# Minibinder variants against O-acetyl-ADP-ribose deacetylase

The target was O-acetyl-ADP-ribose deacetylase from the Terrabacteria group.

Target sequence: MASVRITVFNGDITQQKVDAIVNAANQSLLGGGGVDGAIHRAAGPKLLEECRQLGGCDTGDAKITGGYNLPARWVIHTVGPVWEGGGRGEAELLAGCYRSCLALAEEYSIRTIAFPAISTGIYGYPVDQATRVAVSEVAGFLAQHKSIEQVTFVCFNHPVHQAYLTVVQELND

Starting minibinder: MATRPWERRPLYVAYNRKLARRLQREFDALSPADQAEVREFLREMPKKIDNIGPFSDHDYLYMFYRGLGRVARRKAAQ

This is the structural model for those sequences.
Amino acid sequence: MASVRITVFNGDITQQKVDAIVNAANQSLLGGGGVDGAIHRAAGPKLLEECRQLGGCDTGDAKITGGYNLPARWVIHTVGPVWEGGGRGEAELLAGCYRSCLALAEEYSIRTIAFPAISTGIYGYPVDQATRVAVSEVAGFLAQHKSIEQVTFVCFNHPVHQAYLTVVQELND
Amino acid sequence: MATRPWERRPLYVAYNRKLARRLQREFDALSPADQAEVREFLREMPKKIDNIGPFSDHDYLYMFYRGLGRVARRKAAQ
Repeated sequence: MASVRITVFNGDITQQKVDAIVNAANQSLLGGGGVDGAIHRAAGPKLLEECRQLGGCDTGDAKITGGYNLPARWVIHTVGPVWEGGGRGEAELLAGCYRSCLALAEEYSIRTIAFPAISTGIYGYPVDQATRVAVSEVAGFLAQHKSIEQVTFVCFNHPVHQAYLTVVQELND
Repeated sequence: MATRPWERRPLYVAYNRKLARRLQREFDALSPADQAEVREFLREMPKKIDNIGPFSDHDYLYMFYRGLGRVARRKAAQ
């Protein structure tokens, strides 16, 4: 069952001892606030140097860098949609983020990967809806691919943590 | 270092400058009441968001984008 490989954790993504962590980035890939700022601070300045060479990233897409001073070997940078009410393809773009990250994870032989709650901060994606997209895409991928051994959803706050627990529990029903 | 490279990023500023100008034009075209609604959103939203660390200028740009979108959706629903 895909859910046995899914963990929900309330904590700091920059401290995860996994092959890759996912960064909720903006299109420039040159840093920001929130998770993005925390990842850049923990990784050190060489992360930004590599990010400059990537030339940005489209919404719904992802690019990979080294992890530098992070415990994680890799950082996968993805750009989630800004919430505009749900009628602008936001669900499809958010699903694209998870698919793109997981495709890179498979390409780089990543066995353990940690995701933040993409788009649920400043970008305003409703937590319950974003959580369902995230869990649906990850569970669907894990059902078809065996190379990834563990996916962790790392939640910064209690409401996001509870939303993930609810949706992941539904996989067991 | 006192100033990190990503805090003074010419590409970052250039990449977002077109969006920022567009959003400013949209804001300037609003009624004073609608402008006040956007300003209130920008004032209150950082207080309601449980954020890791400080908000960047990039974060405020996207809050501005969201504030304008909220006014537009409310007006379209009327």

All structures and effects on binding were predicted in silico rather than measured.

## D59T and R73S

In the starting design, the first baseline, binder helix 3 placed D59 against target I122, while R73 lay against target E84 and G85 and hydrogen-bonded to the E84 backbone. The variant ranked worse. It could not be placed reliably on the target. Serine probably lacked arginine's reach, though either substitution could have been responsible.

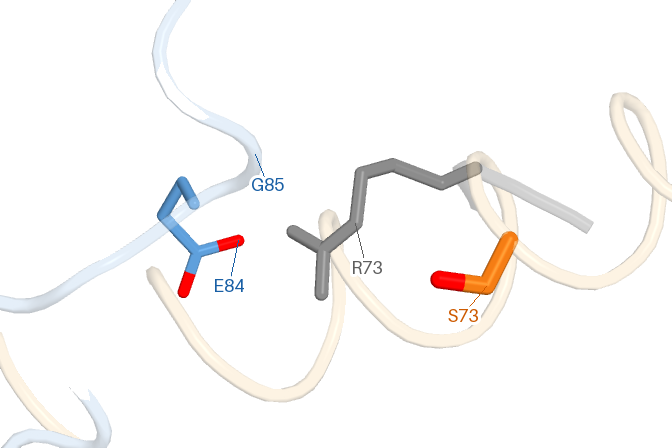
R73S beside target E84 and G85, with the old side chain gray, the new one orange and target residues blue. In every panel, a dashed line is a polar contact in that particular model; the text goes by what most predictions agree on, which may be fewer bonds.

## D50L, Y65K and R73K

Binder loop residue D50 rested on target F156. In helix 3, Y65 touched target V82, and both Y65 and R73 hydrogen-bonded to target E84. This combination underperformed in silico. No dependable complex emerged, suggesting that positive charges near the acidic E84 were not enough to hold the binder in place.

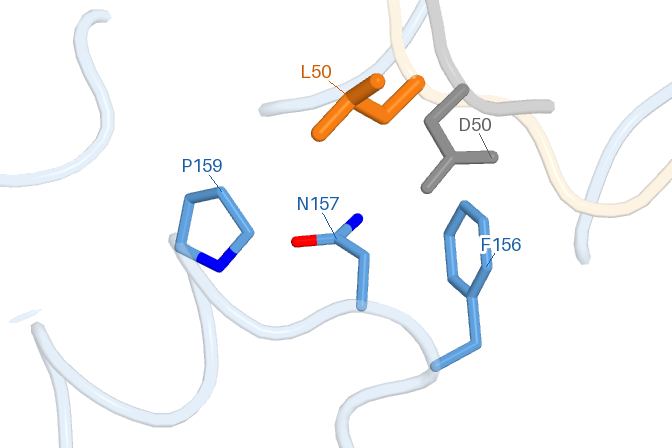
D50L with target F156, N157 and P159.

## Y15S and R73K

Y15, in binder helix 1, contacted target Q27 and S28 and hydrogen-bonded to Q27, while R73 reached the target's E84 backbone. The pair ranked below the baseline, and its position on the target was uncertain. Losing either the aromatic ring or arginine's branched hydrogen-bonding tip may have mattered.

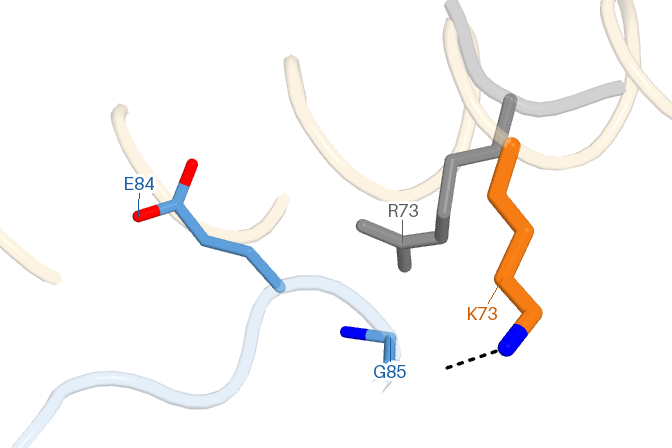
R73K with target E84 and G85.

## R9V and R66W

Binder loop residue R9 had no consistent partner. R66, in helix 3, hydrogen-bonded to the backbone of target I122 and lay along Y123 and G124. The variant underperformed in silico and yielded no trustworthy binding geometry. A rigid tryptophan might fit this target loop poorly, but R66W was not tested alone.

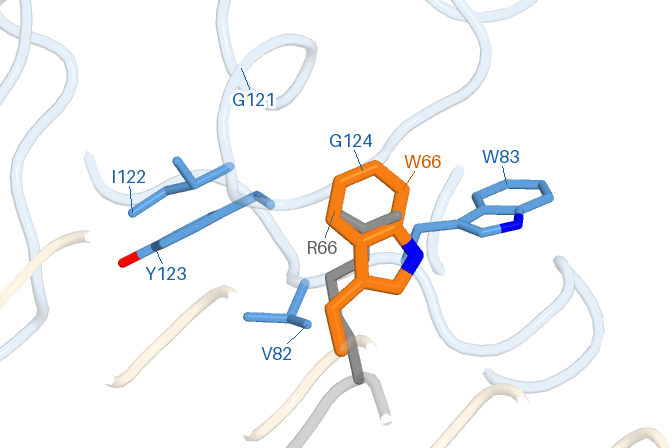
R66W among target V82, W83, I122, Y123 and G124.

## Y12N, Y15Q and I49M

In binder helix 1, Y12 made no lasting contact and Y15 touched target Q27 and S28. Binder loop residue I49 leaned on target I122. Together the substitutions ranked worse, leaving the starting design as the baseline. The modelled complex was too uncertain to explain why.

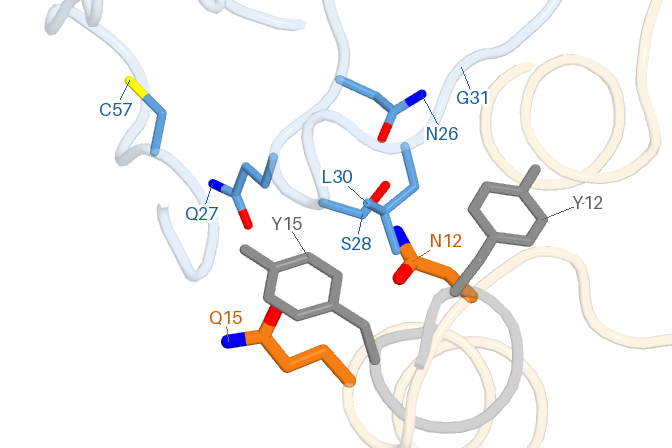
Y15Q and Y12N laid onto the earlier design's pose, near target Q27, S28, L30 and G31.

## R4Y and R9D

Neither arginine, both in the binder's N-terminal loop, touched the target consistently. The variant outperformed the baseline by a wide margin in silico, and both substitutions were carried forward.

Y4 settled against target G33 and R41, and D9 formed a salt bridge with target R52. The unchanged binder W6 also gained contacts with target G31 and G37 and a hydrogen bond to the G32 backbone. Removing positive charge near the target's helical arginines probably let the whole loop approach, although the two substitutions' contributions were not separated.

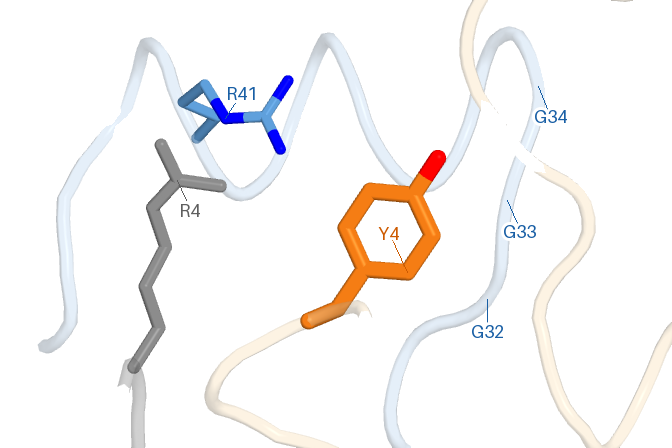
R4Y near target G32, G33, G34 and R41, with the old binder laid onto the new pose.

## Y15Q

In the new baseline, binder Y15 rested on target S28. Glutamine here ranked far worse. It only grazed target S28 and L30, which suggests that this loop needed a broad ring against it and that a flexible polar side chain could not stand in.

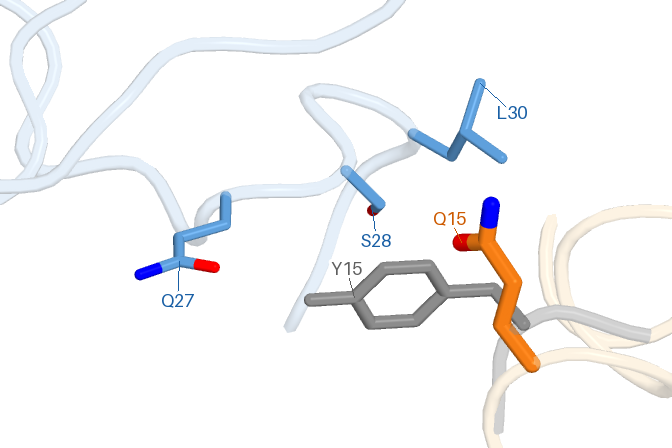
Y15Q with target Q27, S28 and L30.

## P54Y and R73H

Binder loop residue P54 brushed target G33, while R73 contacted target E84 and G85 and bonded to the E84 backbone. The variant underperformed heavily in silico.

Y54 found no stable partner, and H73 touched target G87 instead. Binder Y4 gained a hydrogen bond to target R41 and Y15 touched target Q27, but Y4, I49 and D50 lost their packing on target G33, I122 and F156, respectively. A shorter side chain at 73 or the loss of proline's rigidity may have shifted the binder.

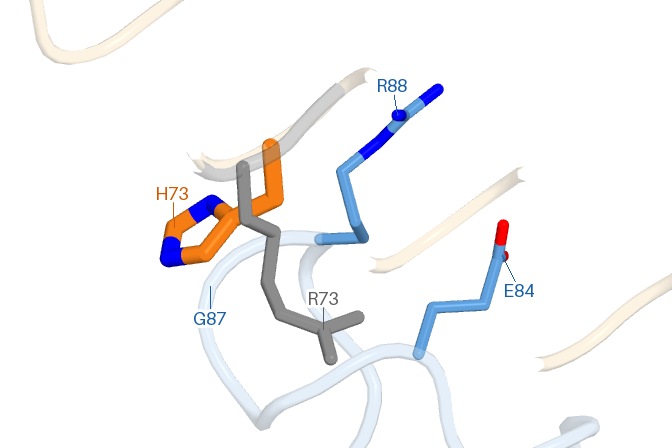
R73H near target E84, G87 and R88, with the old binder laid onto the new pose.

## N51D and I52M

In the binder's central loop, N51 skimmed target G34, I122 and F156. I52 sat against target G34, V35 and F156, with a main-chain hydrogen bond to G34. The variant ranked about level with the baseline and was not kept.

D51 rested on target G34, and M52 touched target D12, V35, A38 and F156 but lost the G34 bond. Gains elsewhere, including binder I49 against target G121, may have offset that loss.

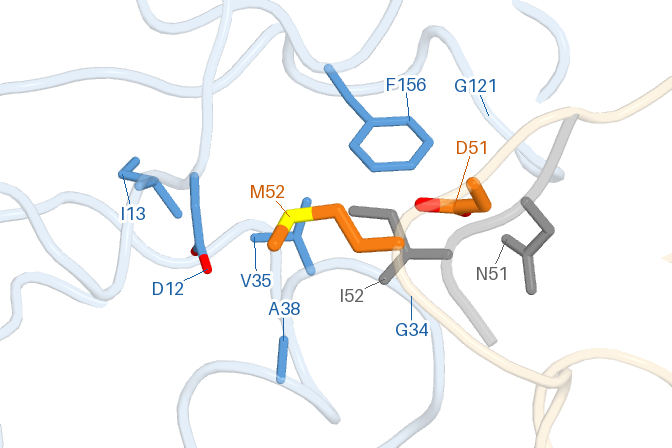
I52M and N51D with target D12, G34, V35, A38 and F156.

## Y12N, D50L and N51R

Binder Y12 now lay on target L30, D50 touched target F156 and hydrogen-bonded to N157, and N51 made only glancing contacts. The ranking was essentially unchanged, so the baseline stayed.

N12 kept the contact with target L30 and bonded to its backbone. L50 touched target F156 and N157 without the hydrogen bond, while R51 lay against target G34 and I122. These positions appeared tolerant, though gains and losses could have cancelled.

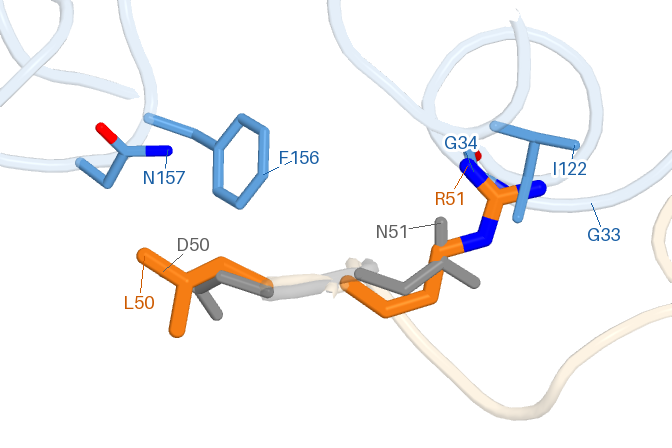
N51R and D50L with target G34, I122, F156 and N157.

## Y4L and W6T

Binder Y4 touched target G33 and R41, while W6 covered target G31, G32, G37 and H40 and hydrogen-bonded to the G32 backbone. With both rings replaced, the design ranked far worse.

L4 retained only target R41. T6 bonded to the backbone of target L30 and touched G31, H40 and L48, giving up G32 and G37. Glycines leave the backbone exposed, and flat rings probably covered it better than branched side chains did.

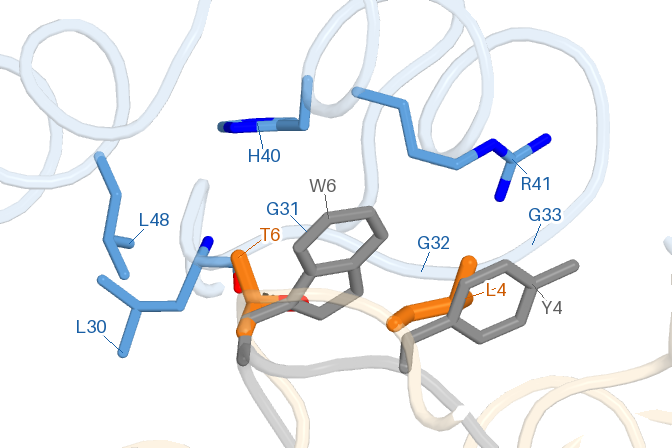
W6T and Y4L with target L30, G31, G32, G33, H40 and R41.

## Y62L

Y62, in binder helix 3, contacted target V82, I122 and Y123. Leucine outperformed it in silico and joined the baseline. L62 kept target I122 and Y123 and added no partner, so contacts alone did not explain the gain. A smaller aliphatic side chain may have sat more comfortably in this hydrophobic patch.

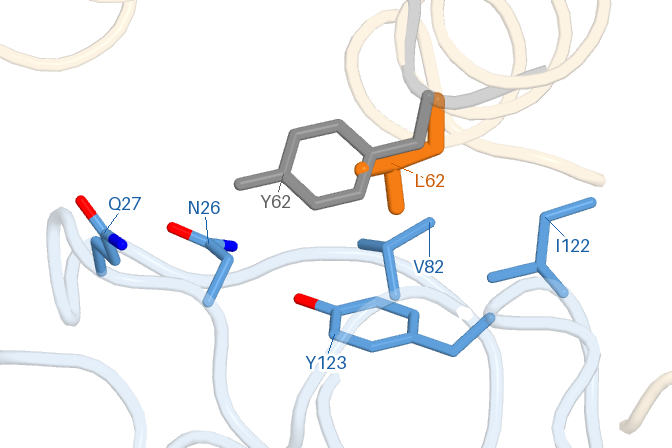
Y62L with target V82, I122 and Y123.

## M63L

Binder M63, also in helix 3, leaned on target I122. The substitution made little difference to the ranking and was not adopted. L63 touched the same residue, suggesting that either hydrophobic side chain sufficed.

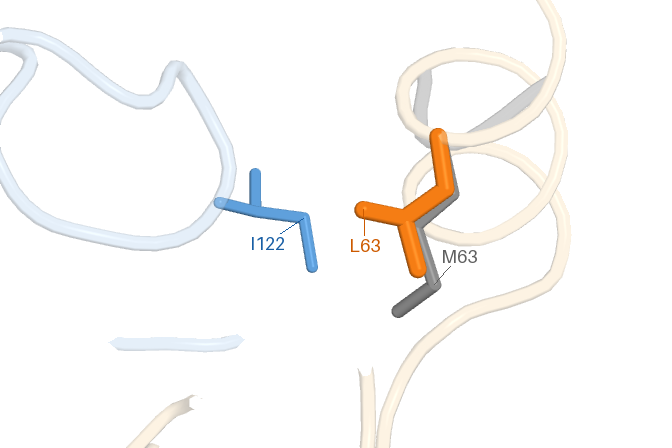
M63L beside target I122.

## Y4L, I52M and H58E

Binder Y4 lay on target G33, I52 on target G34, V35 and F156, and helix 3 residue H58 on target N26. In silico, the variant fell far below the baseline.

L4 only brushed target G32 and R41. M52 added target D12 and A38 but lost its main-chain bond to G34. E58 gained a hydrogen bond to target N26, while binder D50 lost its bond to target N157. Y4L was the likeliest cause, having featured in another large drop, whereas I52M had appeared in a neutral variant. H58E could not be ruled out.

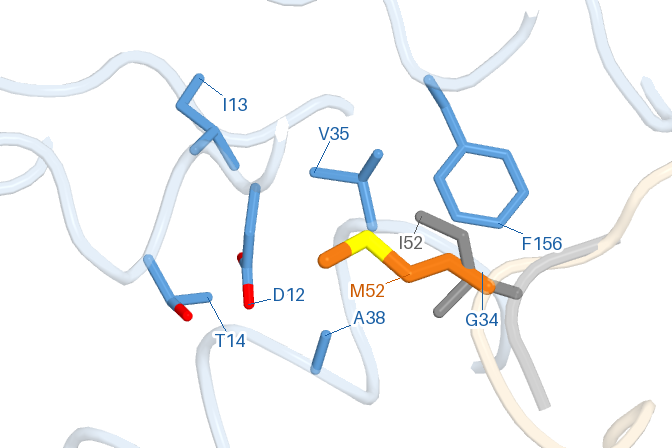
I52M with target D12, G34, V35, A38 and F156.

## W6H, D57S and L62V

Binder W6 contacted target G31, G37, H40, R41 and L48 and hydrogen-bonded to the G32 backbone. In helix 3, D57 had no regular partner, and L62 touched target I122 and Y123. The variant ranked better, and all three substitutions were kept.

H6 preserved the backbone bond while touching target G31, G32 and H40. V62 added target V82, and S57 remained without a steady contact. Binder Y4 also reached target G37, and D9 reached target L48. Smaller side chains may have allowed a closer fit, but no single substitution could be credited.

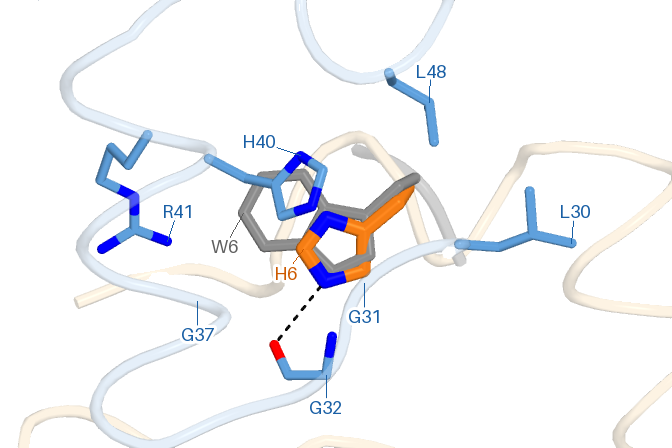
W6H with target G31, G32, G37, H40, R41 and L48.

## R4Y, W6H, R9D, D57S and Y62V together

The best design carried these five substitutions, ranked far better than the start and had a confidently predicted interface.

Final sequence: MATYPHERDPLYVAYNRKLARRLQREFDALSPADQAEVREFLREMPKKIDNIGPFSSHDYLVMFYRGLGRVARRKAAQ

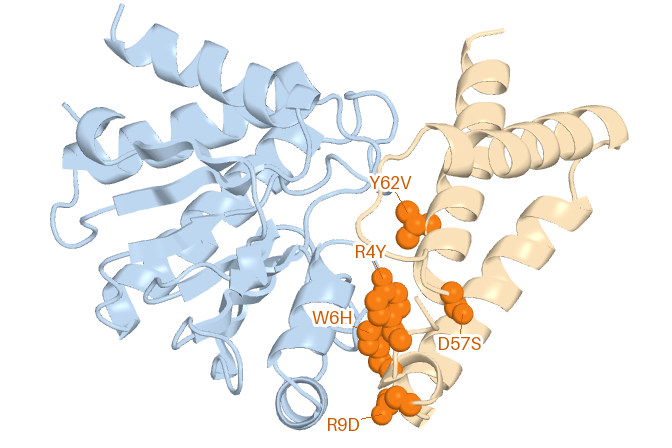
The final complex, with the target pale blue, the binder pale orange and side chains that differ from the start as orange spheres.

In the binder's N-terminal loop, the predictions favored flat rings at positions 4 and 6 over the target's glycine-rich stretch, with position 6 hydrogen-bonding to the backbone of target G32. They also favored aspartate at 9, facing target R52, and tyrosine at 15, against target S28.

The target's hydrophobic patch of V82, I122 and Y123 was best matched in the models by a modest aliphatic residue at binder position 62, beside methionine or leucine at 63. Isoleucine or methionine at 52 covered target V35 and F156. Binder Y65, R66 and R73 supplied hydrogen bonds to target E84 and the I122 backbone.

The predictions argued most directly against glutamine at 15. They also disfavored arginines at both 4 and 9, leucine at 4, threonine at 6, and replacing Y65, R66 or R73, though that evidence came only from combined substitutions.